The target is the bacterial addiction module antidote protein of the HigA family.

Target sequence: MEKMTRCPTHPGLVFKTTVLDENNITVSKAAEALGLSRTTMSRFCNGRTPCTPDIAQRIALSIDSNVAVWINLQANYDAWFAENNEKPHVQKLLNVAA

Starting minibinder: MSREELIEEYKKLAKEIGISPSIISIVAKRARKMSVEVVEEIVELLRKYIDEGKLKDSNKAATEVLQILMDAQ

Backbone model:
């Protein structure tokens, strides 16, 4: 429960599926409503642009949700990749002997 | 429980936790298209939040519910 075993869904795909597609809203209309370029909206909906604090705020205002939900979705997405990406070489900063 | 009964239970629990009305509605609309098992998973998750005294974690609960819906695709 605390850790996800598969890649969580990008917040842009969550937004596209649960908000836009469920309500037959086009990417073009969403871009207009959120005050974003169509290119930015399209990339976000396809998971190619992160849900920045600015995008999260625009979504939250547009659908009357809390900003934190959208920021949390992005954070979960980013955390999964950080845990599952090839590990760089780093040195321990803390004493492992406790 | 039928899907419809489970969706009503979901709405009750989500309101108790403090999930925003817009997210509650979005999830309910999507849940009508999901299997009974998916809706049961959502209800069980929210019951755990209440049982563990995490009522002020509404944004985290909403995030997890949305992830369950997407995983069930």
């Amino acid at each position: 429960m605390e850790k996800m075993t598969r890649c969580p869904t990008h917040p842009g795909l969550v937004f596209k599926t649960t908000v836009l597609d469920e309500n037959n809203i086009t990417v073009s209309k969403a871009a207009e409503a959120l005050g974003l370029s169509r290119t930015t909206m399209s990339r976000f909906c396809n998971g190619r642009t992160p849900c920045t604090p600015d995008i999260a705020q625009r979504i939250a205002l547009s659908i009357d949700s809390n900003v934190a939900v959208w920021i949390n979705l992005q954070a979960n997405y980013d955390a999964w990749f950080a845990e599952n990406n090839e590990k760089p070489h780093v040195q321990k900063l803390l004493n492992v002997a406790a | 429980m039928s899907r419809e009964e489970l969706i009503e239970e979901y709405k009750k629990l989500a309101k108790e936790i403090g999930i925003s009305p817009s997210i509650i509605s979005i999830v309910a609309k999507r849940a009508r298209k999901m299997s009974v098992e998916v809706v049961e998973e959502i209800v069980e998750l929210l019951r755990k939040y209440i049982d563990e005294g995490k009522l002020k974690d509404s944004n985290k609960a909403a995030t997890e519910v949305l992830q369950i819906l997407m995983d069930a695709q």

All structures and binding outcomes here are computed predictions; none has been measured.

The first variant is S20L+S22F+K33Q+M70V. The binder's Ser20 grazes target Asp64 and Ser65, Ser22 hydrogen-bonds to the target backbone at Ile63 and Asp64, Lys33 forms a salt bridge with target Glu22, and Met70 covers target Thr9, Val14 and Thr17. Predicted affinity decreases. Leu20 meets target Ser65 and Asn66, but the backbone bonds, the salt bridge and the Thr17 contact disappear, which probably outweighs the gains.

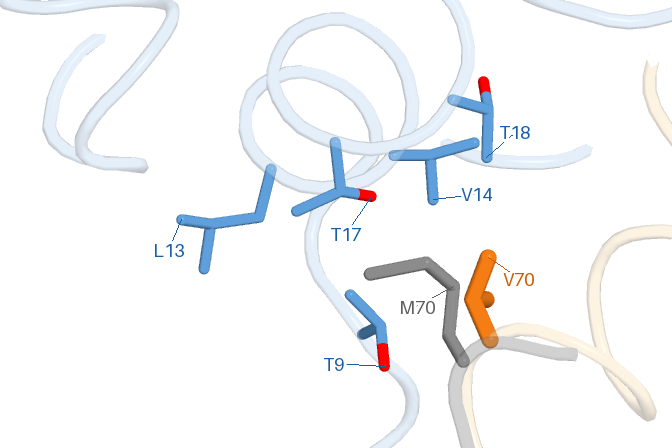
M70V near target Thr9, Val14 and Thr17, with the old side chain gray, the new one orange and target residues blue. Each close-up shows one of several predicted models, with close polar atoms joined by dashes; the discussion ignores those that don't recur across predictions.

R30K+L66A changes an arginine paired with target Glu22 and a leucine resting against target Val14. This variant is predicted to bind more weakly. Lys30 keeps the salt bridge, whereas Ala66 hardly reaches Val14, so lost hydrophobic contact is the likelier cause.

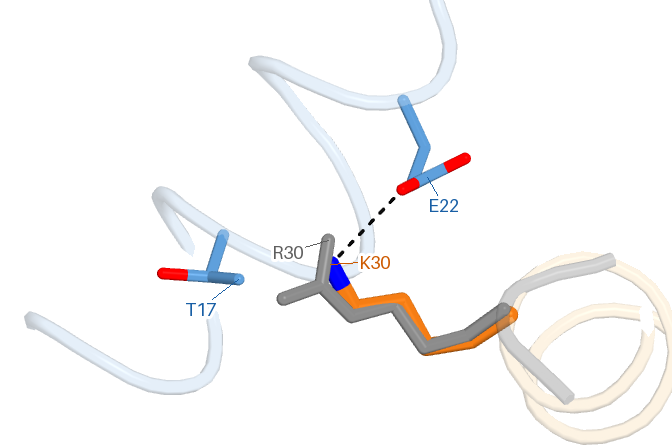
R30K beside target Thr17 and Glu22.

S22Y+I23S+I26D+N59V replaces the backbone-binding serine, the isoleucines against target Ser65 and Thr18, and an asparagine touching target Asn66, Ala68 and Val69. Predicted affinity decreases sharply, and no reliable complex emerges. Swapping nonpolar contacts for polar groups while removing hydrogen-bonding side chains may account for this.

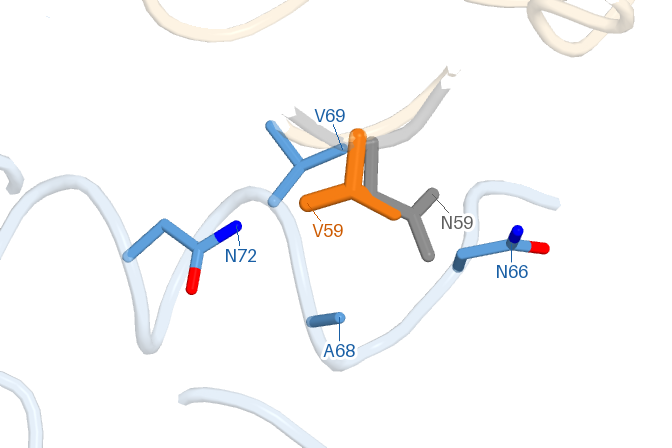
N59V, overlaid on the parent's pose, near target Asn66, Ala68 and Val69.

In I26T+K29A+K33N+L66S, the original isoleucine and leucine touch target Thr18 and Val14, and both lysines engage target Glu22. The mutations are expected to reduce affinity greatly. The binder cannot be placed with confidence, plausibly because it loses hydrophobic surface and complementary charge together.

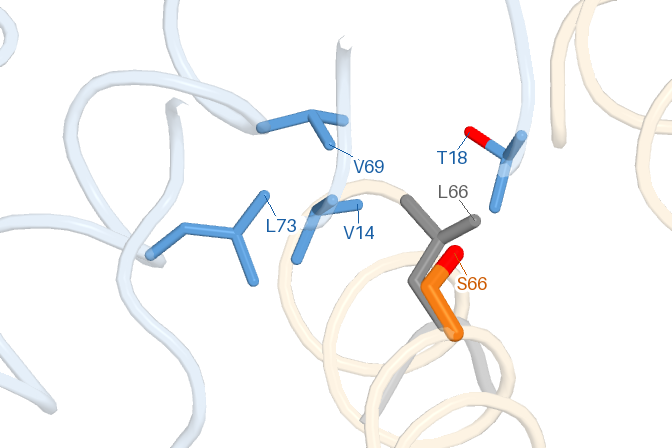
L66S, overlaid on the parent's pose, among target Val14, Thr18, Val69 and Leu73.

I23E+L66Q alters the binder's contacts with target Ser65 and Val14. The variant is predicted to bind far more weakly, and its geometry is uncertain. Glutamate and glutamine are costly to withdraw from water, so either could be a poor substitute for a hydrocarbon side chain here.

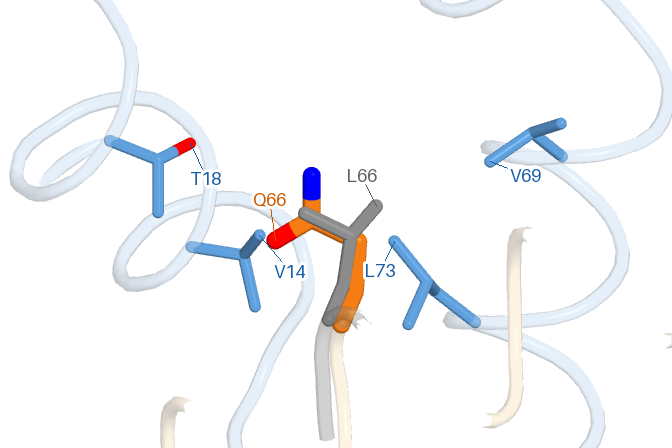
L66Q with target Val14, Val69 and Leu73.

T63E+D71S changes a threonine lying against target Asn72 and Leu73 and an aspartate just brushing target Arg6 and Thr9. Predicted affinity is essentially unchanged, and the starting design remains the parent sequence. Glu63 hydrogen-bonds to target Asn72 and Ser71 contacts target Arg6, but looser packing by the binder's Asn59 may offset these gains.

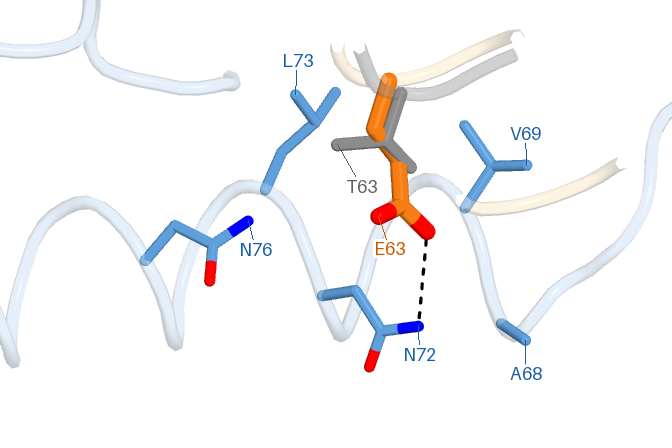
T63E beside target Val69, Asn72 and Leu73.

R30Q+Q67E replaces the arginine paired with target Glu22 and a glutamine touching target Leu73. Predicted affinity increases, and this variant becomes the parent sequence. Gln30 hydrogen-bonds to Glu22 and touches target Thr18, while Glu67 keeps the Leu73 contact and hydrogen-bonds to target Asn76. The binder's Thr63 also gains a bond to target Asn72. These polar contacts seem to outweigh some loosening at binder Lys29 and Leu66, although neither mutation can be credited alone.

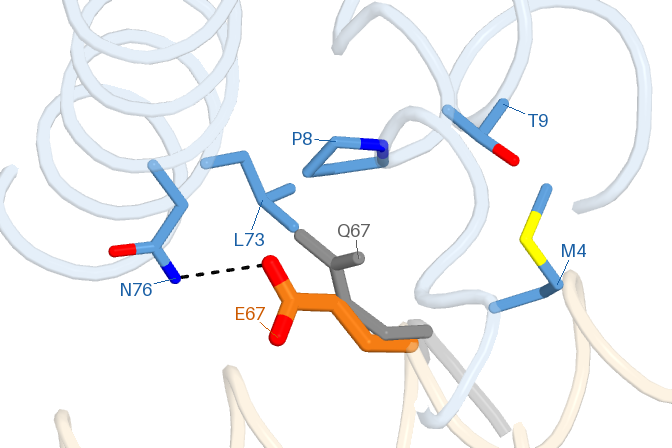
Q67E near target Leu73 and Asn76.

I26L+L45A modifies the isoleucine against target Thr18 and a leucine with no lasting target contact. The variant is predicted to bind about as tightly as its parent and is not retained. Leu26 reaches target Val19 as well as Thr18; either this adds little, or the smaller Ala45 cancels the benefit.

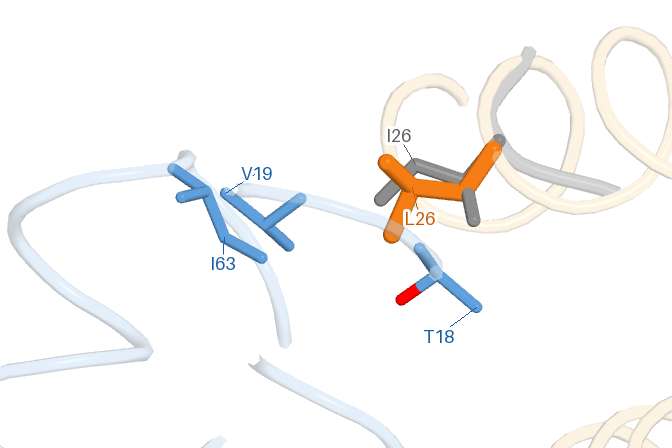
I26L with target Thr18, Val19 and Ile63.

S22Q+L66W exchanges the backbone-binding serine and a leucine that now only skims target Val14, Val69 and Leu73. A large decrease in predicted affinity follows, with no dependable binding mode. Glutamine may be too long to reproduce the serine's bonds, and tryptophan too bulky for the hydrophobic patch.

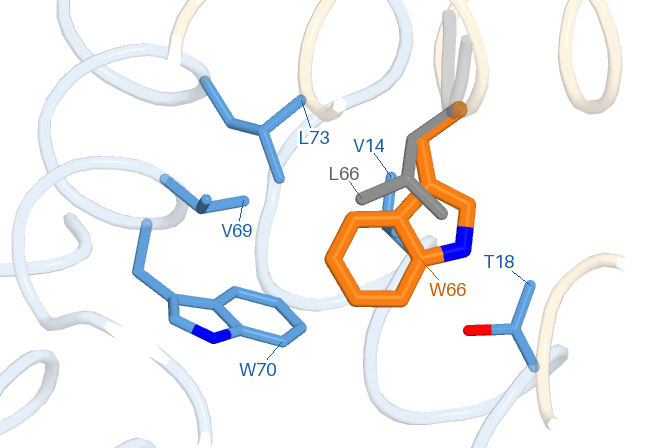
L66W among target Val14, Val69, Trp70 and Leu73.

I26W+L66F+E67N+D71Y involves the same leucine, the isoleucine at target Thr18, the glutamate bonded to target Asn76, and an aspartate that in this parent pairs with target Arg6. The variant is predicted to bind much more weakly. No trustworthy complex is available to inspect, but three new aromatic rings could crowd the interface.

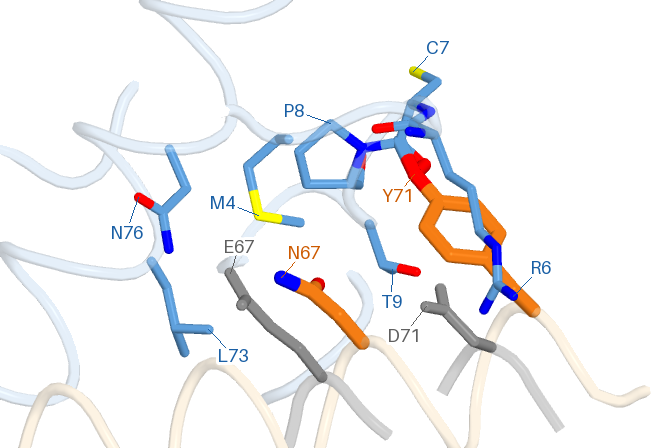
D71Y and E67N near target Arg6, Thr9, Leu73 and Asn76.

S22Y+I23N+N59W+D71T replaces three residues that meet the target between Ile63 and Val69, along with the partner of target Arg6. These mutations are expected to reduce affinity severely, and the binder's placement is unresolved. Large rings may fit poorly where small polar residues approach the target closely.

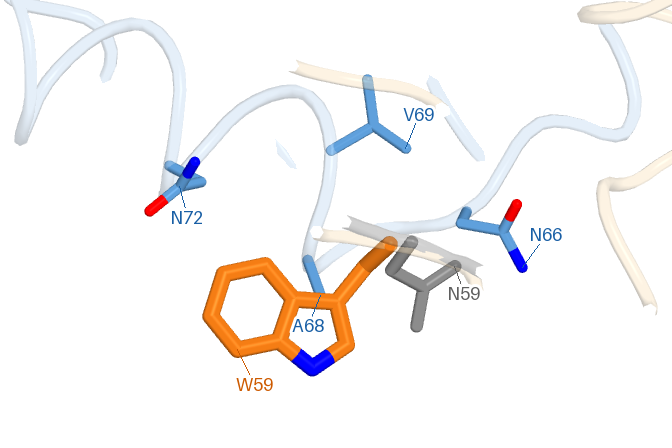
N59W beside target Asn66, Ala68 and Val69.

In I26L+M34L+K48R+A72G, only the isoleucine has a steady partner, target Thr18. The variant is predicted to bind more tightly, and all four mutations pass into the parent sequence. Leu26 again adds target Val19, and the binder's Leu66 settles against target Val14 and Leu73. Since I26L gave no net gain alongside L45A, the other mutations may contribute indirectly, perhaps through helix packing.

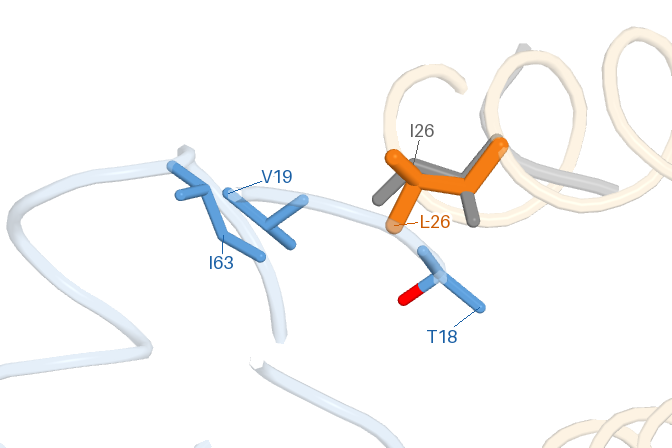
I26L next to target Thr18, Val19 and Ile63.

L26M+D71L changes that new leucine, against target Thr18 and Val19, and the aspartate, now only grazing target Arg6. Predicted affinity holds level, so the parent stays. Met26 trades Thr18 for target Ile63 and Leu71 lies against Arg6, suggesting some latitude at both binder positions.

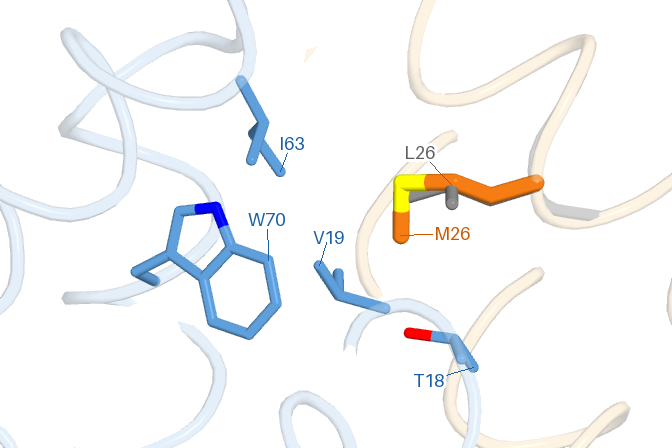
L26M with target Thr18, Val19, Ile63 and Trp70.

E16Q+E52Q neutralizes two binder glutamates that lack persistent target contacts. The variant is comparable by the score and is set aside. Neither glutamine engages the target, so these charges probably matter little to recognition.

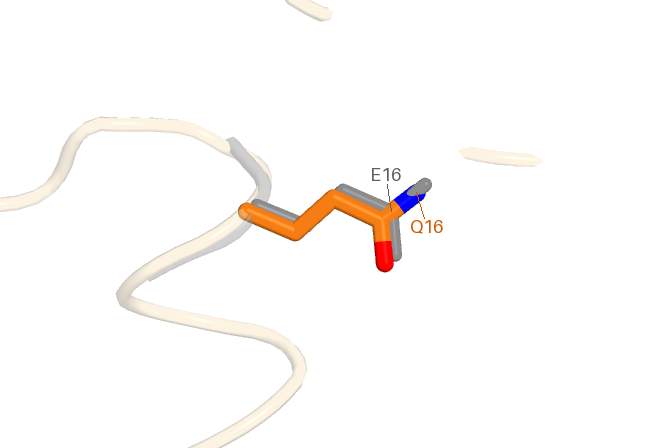
E16Q, with no target residue close enough to show.

L26V+N59L+L66F+D71P affects the leucines on target Thr18 and Val19 and on target Val14 and Leu73, the asparagine over target Asn66, Ala68 and Val69, and the aspartate near target Arg6. Predicted affinity decreases steeply, leaving no credible docking arrangement. The reshaped side chains may spoil the fit, and proline may disrupt the binder's C-terminal helix.

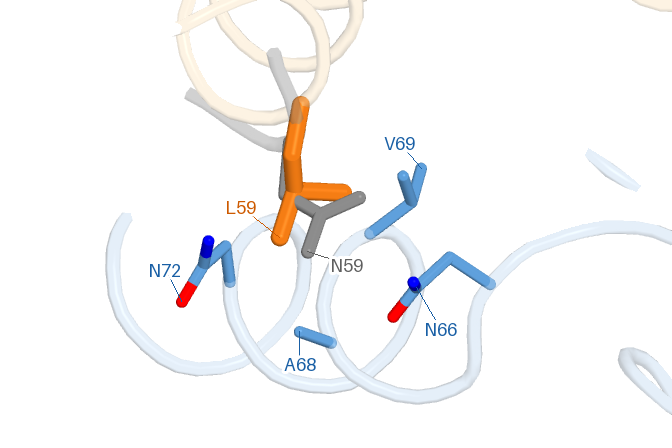
N59L near target Asn66, Ala68 and Val69.

S22F+K29H+T63H+D71L replaces the backbone-binding serine, a lysine against target Glu22, the threonine bonded to target Asn72 and the aspartate near target Arg6. This variant is far inferior by the score and has no well-defined pose. Because D71L was tolerated earlier, suspicion falls on the other three mutations, which all put rings at contact positions.

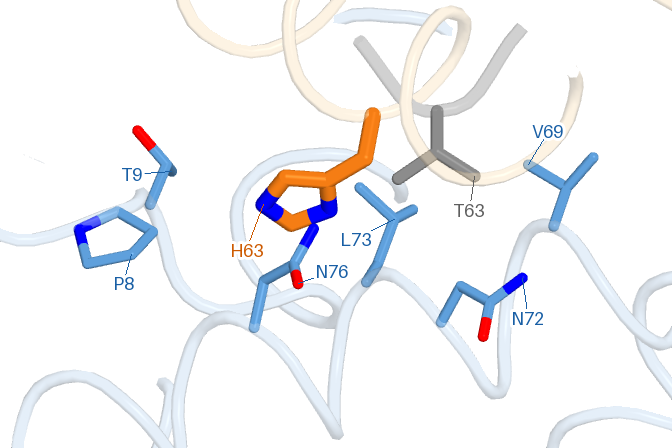
T63H among target Val69, Asn72, Leu73 and Asn76.

E16Q+R32K alters two binder residues without stable partners on the target. No appreciable change in affinity is predicted, and the parent is kept. The replacements also make no steady contact, which likely explains the indifference.

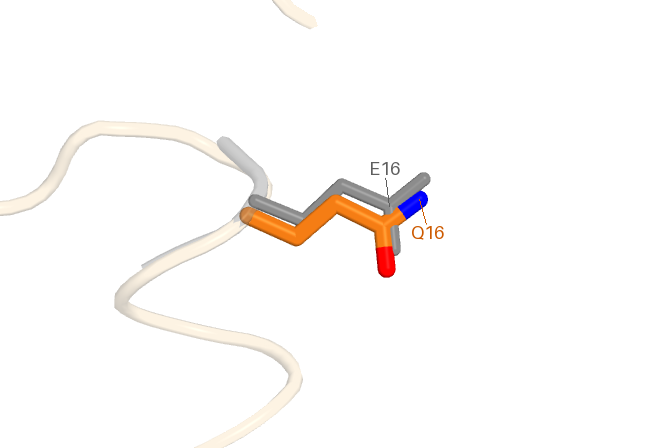
E16Q, with no target residue within drawing range.

N59S+E67D shortens the asparagine spanning target Asn66, Ala68 and Val69 and the glutamate at target Leu73 and Asn76. The pair is expected to reduce affinity. Ser59 hydrogen-bonds to Asn66 and Asp67 forms a salt bridge with target Arg6, but the former packing and the Asn76 bond are lost, as is the bond from binder Thr63 to target Asn72. The new polar pairs apparently cannot replace that close fit.

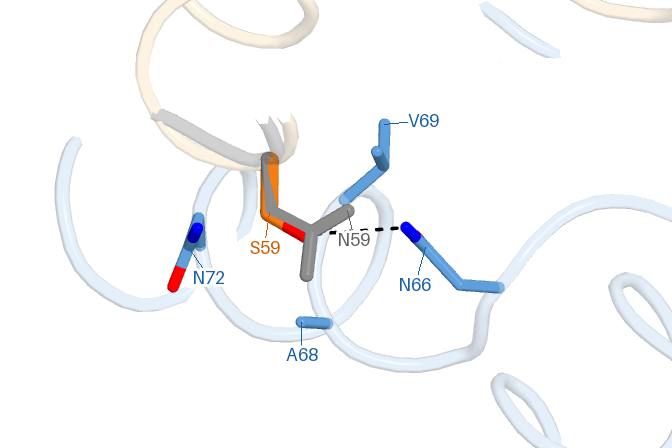
N59S beside target Asn66, Ala68, Val69 and Asn72.

The best design overall carries I26L+R30Q+M34L+K48R+Q67E+A72G and is predicted to bind far more tightly than the starting minibinder, in a confidently modelled complex.

Final sequence: MSREELIEEYKKLAKEIGISPSIISLVAKQARKLSVEVVEEIVELLRRYIDEGKLKDSNKAATEVLEILMDGQ

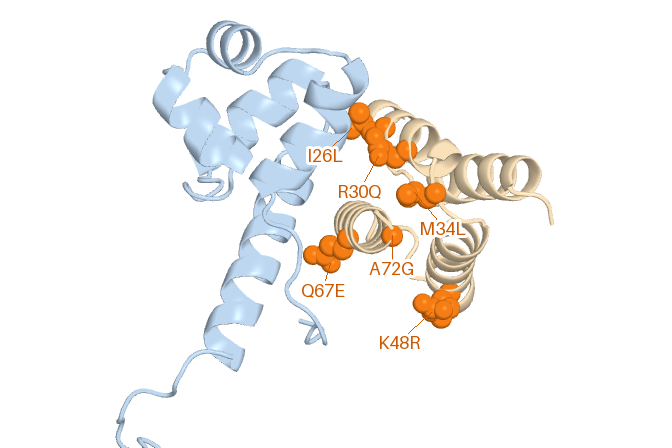
The final complex, with the target pale blue, the binder pale orange and side chains that differ from the start as orange spheres.

Against this target, the predictions favor two binder helices presenting medium-sized nonpolar side chains alongside well-placed polar ones. The nonpolar set comprises Ile23 at target Ser65, leucine or perhaps methionine at position 26 against target Val19, Leu66 on target Val14 and Leu73, and Met70 across target Thr9, Val14 and Thr17. Among polar residues, they favor a small Ser22 bonded to the target backbone, Lys29, Gln30 and Lys33 around target Glu22, and Asn59 over target Asn66, Ala68 and Val69. Position 63 suits a hydrogen-bond partner for target Asn72, and position 67 a glutamate long enough to reach target Asn76.

The predictions disfavor aromatic bulk at binder positions 22, 26, 59 and 66, polar replacements at 23, 26 and 66, and shortening 59 and 67 together. Every variant that replaces Ser22, Asn59 or Leu66 is predicted to bind more weakly, though always with other mutations present, so these residues are the most prudent to preserve.